A minibinder for an XRE family transcriptional regulator

The target is a transcriptional regulator of the XRE family, or possibly one domain of it.

Target sequence: MLNQALKLTRQFHRMSQAALAEKLSISKSYLSELESGKKIPTIDILERYSATFKVPTSSFLIFSENIATGETAFKPAKKALRIMEWIAESADEEN

Starting binder sequence: SPAYAPFDFVVYLIKSLIEGKSQEEREAIVQAVMDKADIVFKGEPDKEQEIKSSFKRKLLALLQ

In silico complex, binder last:
């Protein structure tokens, strides 16, 4: 669920899709496709996210892998997602 | 580890969120996240409570 990690990272920092697309030197429509899961970012695109938000590329990938398989025996990944969604919603409300 | 890694990602994001804020604001944010973790982990077995405790320690470390 790499798309969820990317969307929540943007929302954490109170950035519009247009603003982030500009920082990443990609189109807004491409960024929208990344966040909806219609497209998977290249490693180069993930490195741009990493540089922008100071989060290692490996952390994006590991989080995504754990969410994608979190329906199995390991429910903690869903709990991390719930906390992230709560924080992201609070940041939007402060806007 | 797959159990802890999603929470490490959250810790990175919180570190970024509190950057440049006063100590009082950083403490309030960390406390609010820890309180939310208590709600989210309510009633879970001891193995999951250990994960919550590790997460809270890493959040508290951001205040050092």
């Amino acid at each position: 669920m790499l798309n969820q990690a990317l969307k929540l990272t943007r929302q954490f920092h109170r950035m519009s899709q247009a603003a982030l697309a500009e920082k990443l030197s990609i189109s807004k429509s491409y960024l929208s496709e990344l966040e909806s899961g219609k497209k998977i970012p290249t490693i180069d695109i993930l490195e741009r996210y990493s540089a922008t938000f100071k989060v290692p590329t490996s952390s994006f990938l590991i989080f995504s892998e754990n969410i994608a398989t979190g329906e199995t025996a390991f429910k903690p990944a869903k709990k991390a997602l719930r906390i992230m969604e709560w924080i992201a919603e609070s940041a939007d409300e402060e806007n | 580890s797959p159990a802890y890694a999603p929470f490490d990602f959250v810790v990175y994001l919180i570190k970024s969120l509190i950057e440049g804020k006063s100590q009082e604001e950083r403490e309030a944010i960390v406390q609010a996240v820890m309180d939310k973790a208590d709600i989210v982990f309510k009633g879970e077995p001891d193995k999951e409570q250990e994960i919550k405790s590790s997460f809270k320690r890493k959040l508290l470390a951001l205040l050092q």

All structures and binding outcomes described here are computed predictions, not measurements.

The first trial is F9Y, in the binder's first helix, and with it the binder is expected to bind more tightly. The phenylalanine lies among target residues A5, V55, S59, F60, F63 and M84. Tyrosine keeps V55, S59 and F63 and adds a hydrogen bond to target T9. Nearby, binder A5 and P6 reach target I62, while the salt bridge from binder E19 to target K54 is lost. The likely advantage is a ring that still covers hydrophobic surface while its hydroxyl finds a polar partner. F9Y is carried forward.

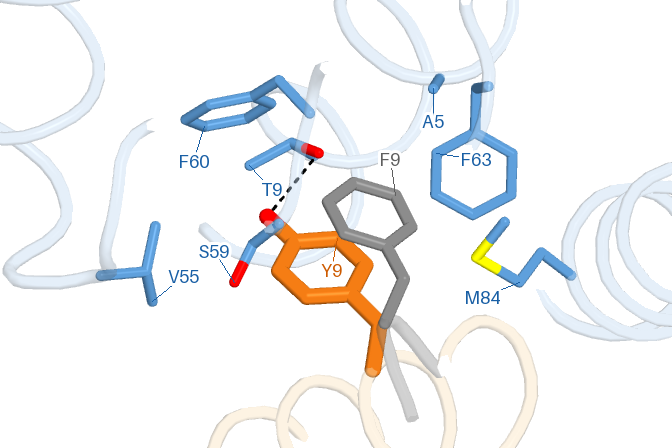
F9Y, with the old side chain in gray, the new one in orange and target residues, including T9, V55, S59 and F63, in blue. Here and below, any dashes link polar atoms that lie close in one sampled model; some don't hold up in repeat predictions, and the text doesn't count them.

With F7R, also in the first helix, the binder appears in prediction to bind the target far less tightly. The phenylalanine rests against target P76, K79 and A80, whereas the arginine cannot be placed with confidence. A positive charge may be unwelcome on this largely nonpolar patch beside target K79, but there are no reliable new contacts to confirm it.

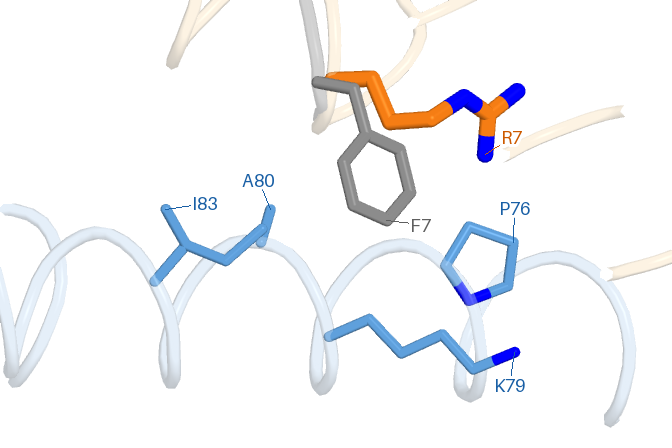
F7R beside target P76, K79, A80 and I83.

With E44D, in a binder loop, the predicted association with the target seems to hold. Glutamate lies along target K79 and forms a salt bridge with it. The shorter aspartate keeps only the salt bridge, which suggests that the extra packing adds little. The best design so far retains E44.

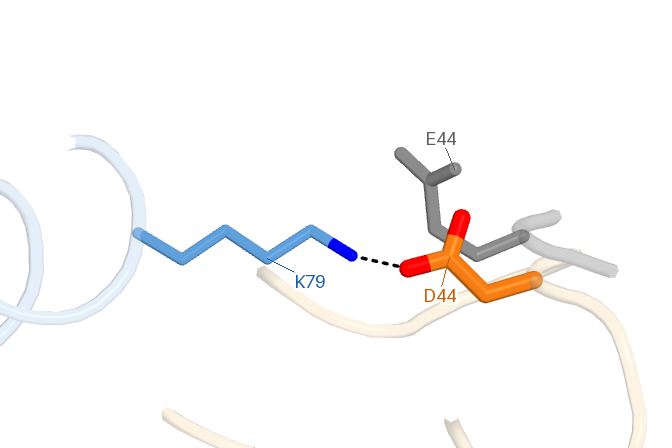
E44D beside target K79.

L17F, applied to the binder's first helix, yields a binder predicted to be about equivalent to the best design so far. Both side chains meet target F12. The variant also reaches target A91 and makes a backbone hydrogen bond to target R14, but these additions bring no evident benefit, and the edit is not kept.

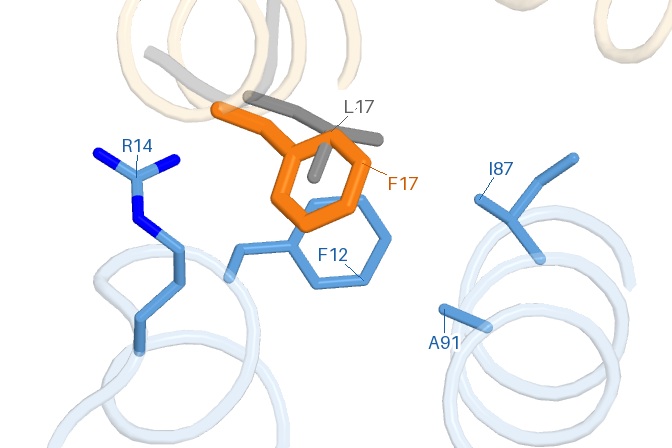
L17F with target F12, R14, I87 and A91.

The F7A variant is predicted to engage the target less strongly than the best design so far. Where the ring covered target P76, K79 and A80, alanine only grazes A80. A methyl group is probably too small to fill this patch, and a new backbone hydrogen bond between binder S16 and target R14 does not make up the difference.

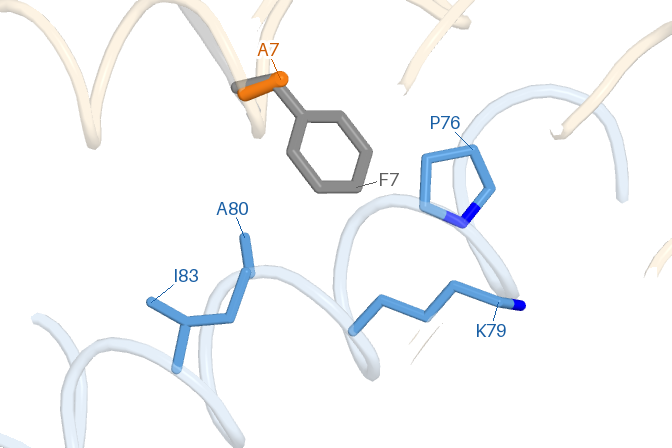
F7A with target P76, K79, A80 and I83.

In this binder, the first-helix edit P6I reduces predicted binding. Proline fits among target I62, F63, P76 and A77, of which isoleucine retains only I62 and A77. Binder A5 also loses target I62, although binder A3 picks up target P76. Since isoleucine is amply hydrophobic, the site seems to favor proline for its compact shape or the backbone geometry it imposes.

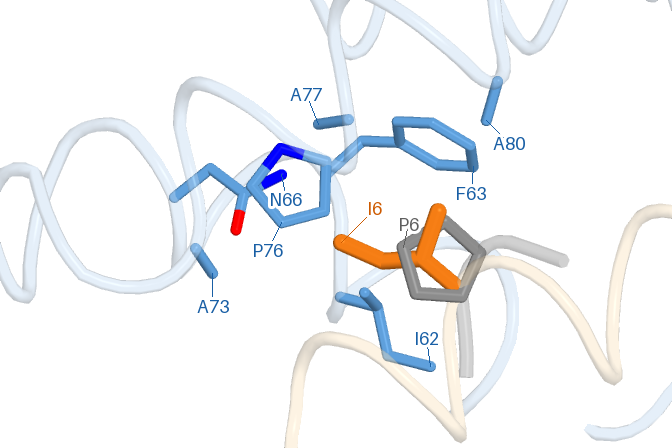
P6I among target residues including I62, F63, P76 and A77.

With A32K, in the second helix, the binder is expected to bind about as tightly as before. Alanine and lysine both touch target W86, and the added length and charge find no new partner. The position seems to have room to spare, and alanine stays.

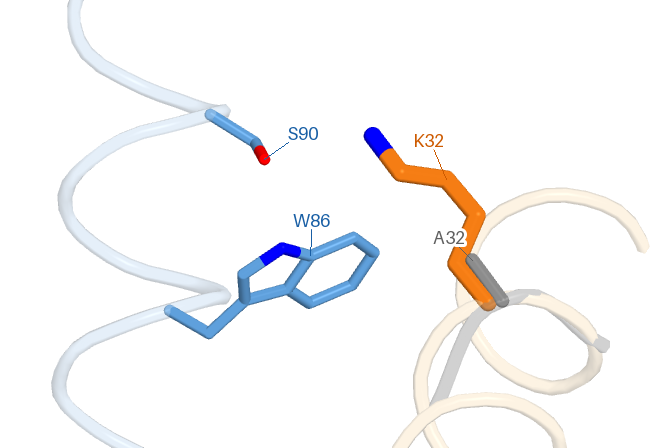
A32K near target W86 and S90.

With F55Y, in the third helix, the modelled binder appears to bind the target about as tightly as the best design so far. Phenylalanine only brushes target I83, while tyrosine makes fuller contact. Unlike the tyrosine at binder position 9, it gains no hydrogen bond to the target, which may be why the same substitution achieves little here. It is not adopted.

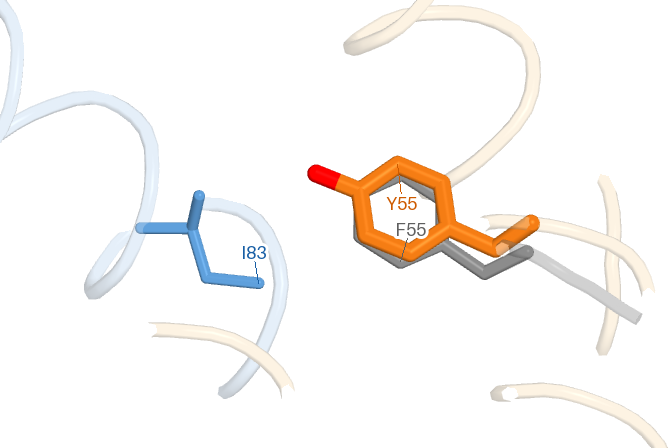
F55Y beside target I83.

With E48D, also in the binder's third helix, the computed association seems to hold. Glutamate forms a salt bridge with target K79, whereas aspartate has no lasting contact with the target. The bridge appears dispensable, perhaps because binder E44 already pairs with the same lysine. E48 remains in place.

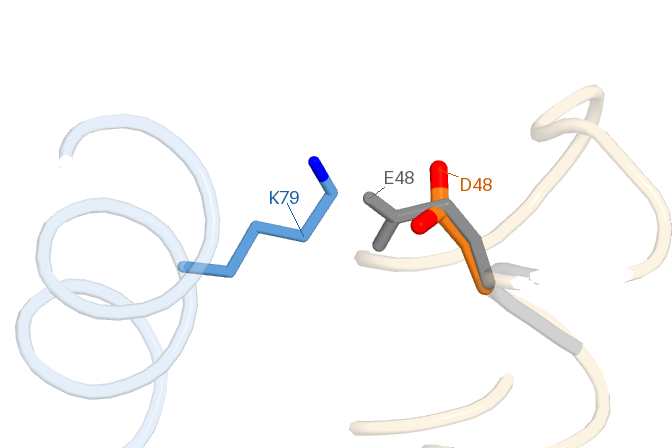
E48D near target K79.

Y12E, applied to the binder's first helix, yields what is predicted to be a looser binder. Tyrosine lies against target H13 and V55 and hydrogen bonds to H13 and to the backbone of target F53. Glutamate sustains none of this, and binder L13 loses target T9, though binder Y9 gains target M84. A flexible carboxylate is apparently no substitute for a ring that both supplies surface and positions a hydroxyl.

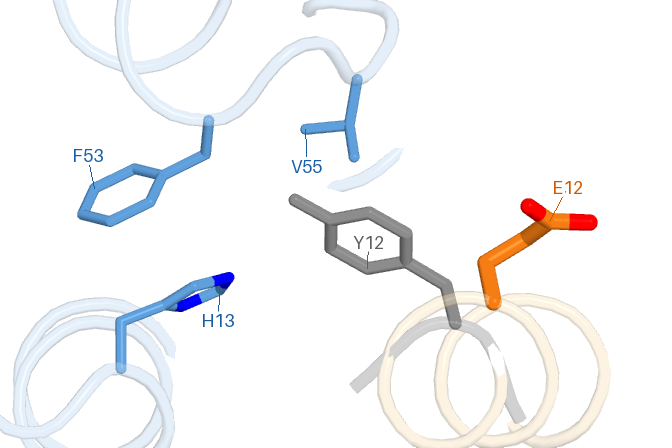
Y12E with target H13, F53 and V55.

The F41S variant, altered in the binder's second helix, is predicted to engage the target far less strongly than the best design so far. Phenylalanine presses against target K79, which serine hardly reaches, and binder F7 and V40 lose that lysine as well. Lysine has a long hydrocarbon stem beneath its charge, and the ring probably organizes a nonpolar cluster around it.

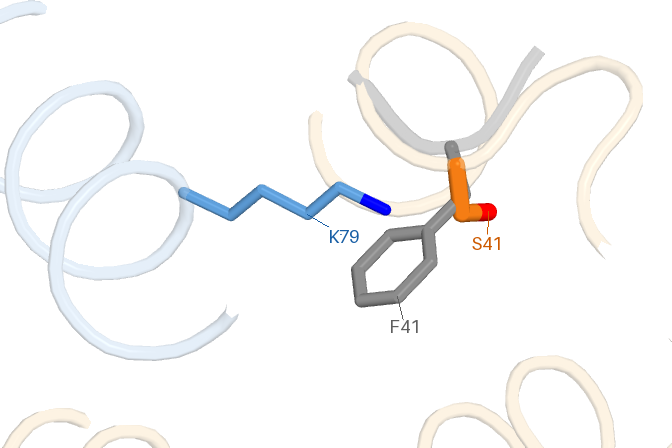
F41S beside target K79.

In this binder, F7L boosts predicted binding. Leucine keeps target P76 and A80 but gives up target K79, and the salt bridge from binder E48 to that lysine also disappears. These losses do not explain the gain. Taken with the alanine and arginine trials, the result suggests a site that prefers a medium-sized nonpolar side chain, which may fit more easily than a rigid ring. F7L joins F9Y in the best design so far.

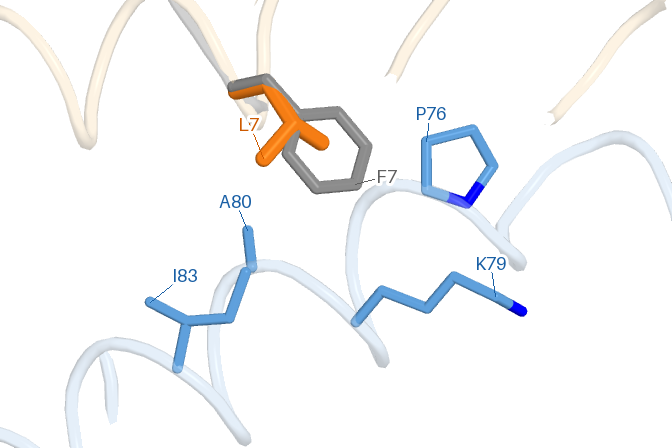
F7L with target P76, K79, A80 and I83.

With K36A, in the second helix, the binder is expected to bind far less tightly. Both residues contact target W86. Elsewhere, binder Y12 loses its hydrogen bond to the backbone of target F53, while the first helix gains contacts with target F12, P56 and F60. The contacts do not readily account for so large a drop. Lysine may cover the tryptophan more fully, or its charge may interact favorably with the aromatic face.

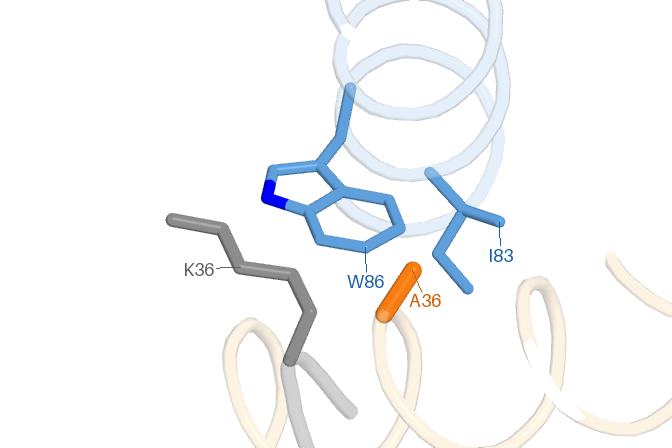
K36A beside target I83 and W86.

With I14T, in the first helix, the binder appears in prediction to bind the target less tightly. Either side chain only skims target F12 and I87. Binder K36 gains target I83 and binder E48 regains its bridge to target K79, so the contacts leave the loss unexplained. Isoleucine may support the binder's own hydrophobic core better than threonine does.

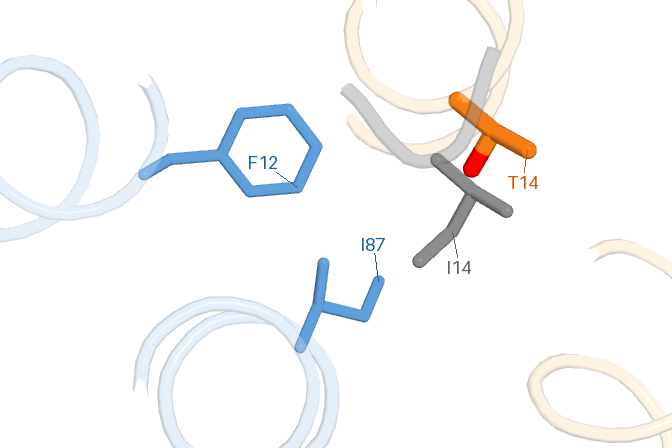
I14T near target F12 and I87.

With Y9E, the predicted association of this binder with the target seems to deteriorate sharply. Glutamate hydrogen bonds to target S59 and touches target I62, but gives up the tyrosine's bond to target T9 and its contacts with target V55 and F63. Binder Y12 also loses its bond to the backbone of target F53. Placing a charge in this mostly hydrophobic site probably costs much more than the new hydrogen bond returns.

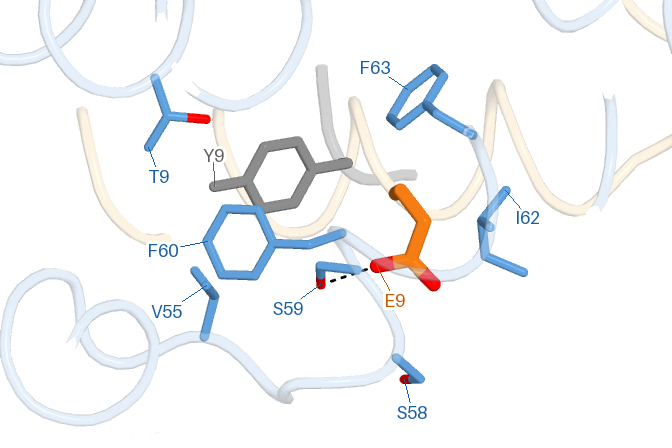
Y9E among target residues including T9, V55, S59, I62 and F63.

L13N, applied to the binder's first helix, yields a binder computed to be roughly equivalent to the best design so far. Leucine contacts target T9, F12 and M84. Asparagine keeps F12 and M84 and adds a hydrogen bond to target H13. Other contacts shift both ways: binder P6, for example, loses target I62 and F63, while binder Y9 gains target F60. The changes plausibly cancel, and leucine is retained.

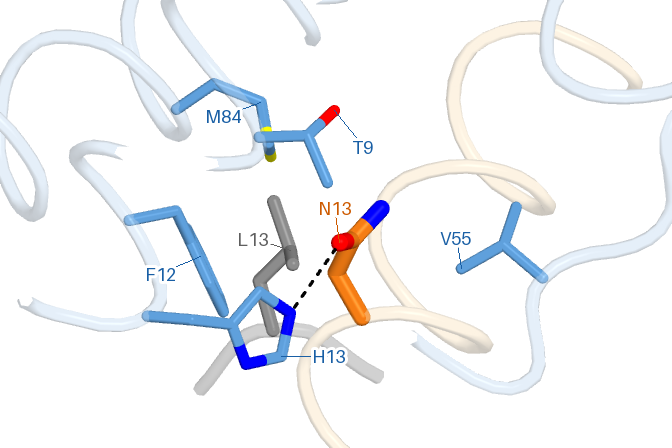
L13N with target T9, F12, H13, V55 and M84.

The E48Y variant is predicted to engage the target about as strongly as the best design so far. In that design, the glutamate makes only glancing contact with target K75, P76 and K79. Tyrosine settles against K75 and P76, and binder V40 gains a backbone hydrogen bond to target K79. As with aspartate, the choice of side chain here seems to matter little, and the edit is left out.

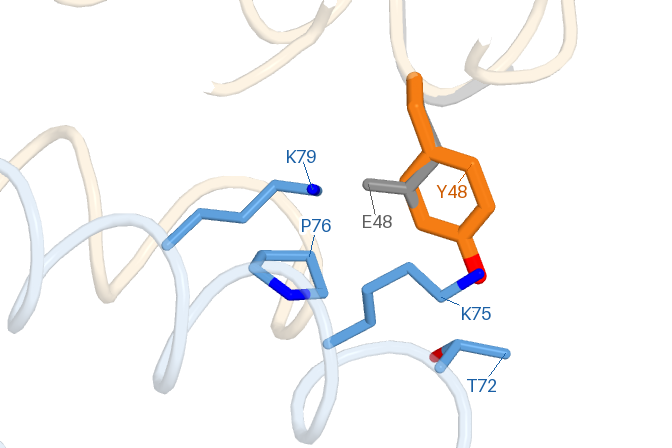
E48Y near target T72, K75, P76 and K79.

In this binder, the first-helix edit V10T boosts predicted binding. Valine touches target A80 and M84, while threonine, similar in shape but polar, keeps only M84 and makes no hydrogen bond to the target. Binder K36 gains target I83, and binder E48 recovers its salt bridge with target K79. The same gains accompanied the unfavorable I14T, however, so the contacts do not establish a cause. V10T is carried forward.

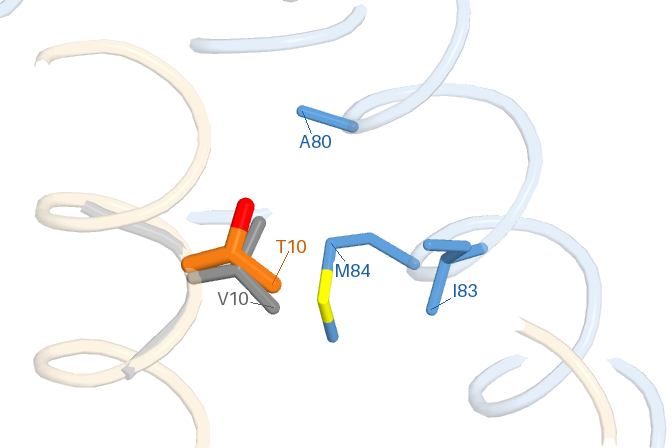
V10T with target A80, I83 and M84.

The best design overall combines F7L, F9Y and V10T. It is predicted to bind far better than the starting design, and its interface is modelled with confidence.

Final binder sequence: SPAYAPLDYTVYLIKSLIEGKSQEEREAIVQAVMDKADIVFKGEPDKEQEIKSSFKRKLLALLQ

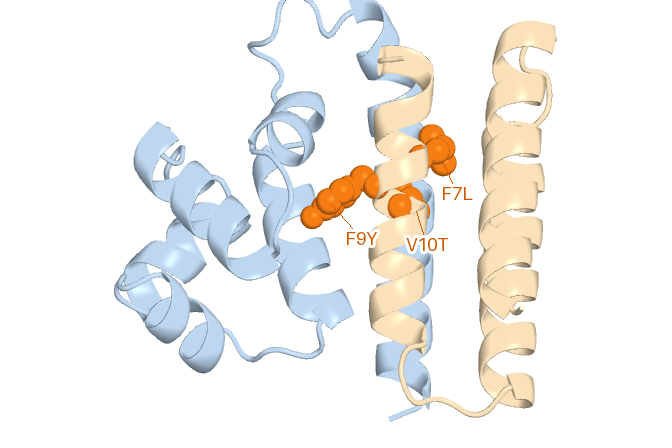
The whole final complex, with the target in pale blue, the binder in pale orange and the side chains changed by F7L, F9Y and V10T as orange spheres.

Against this target, the predictions favor a first helix that combines well-fitted nonpolar side chains with a few hydroxyl groups. Binder position 6 does better with proline than isoleucine against target I62, F63, P76 and A77, and position 7 does best with leucine against target P76 and A80. Tyrosine is favored at binder positions 9 and 12, where it both covers surface and hydrogen bonds, to target T9 in the first case and to target H13 and the F53 backbone in the second. Threonine is preferred to valine at binder position 10, but isoleucine to threonine at 14. On the binder's second helix, the predictions favor the long K36 against target W86 and the aromatic F41 against target K79.

The edits to avoid, by these predictions, put arginine at binder position 7 or glutamate at 9 or 12, or cut positions 7, 36 or 41 down to a small side chain. Binder positions 13, 17, 32, 44, 48 and 55 tolerate the substitutions tried, but added contacts there bring no clear gain in predicted binding.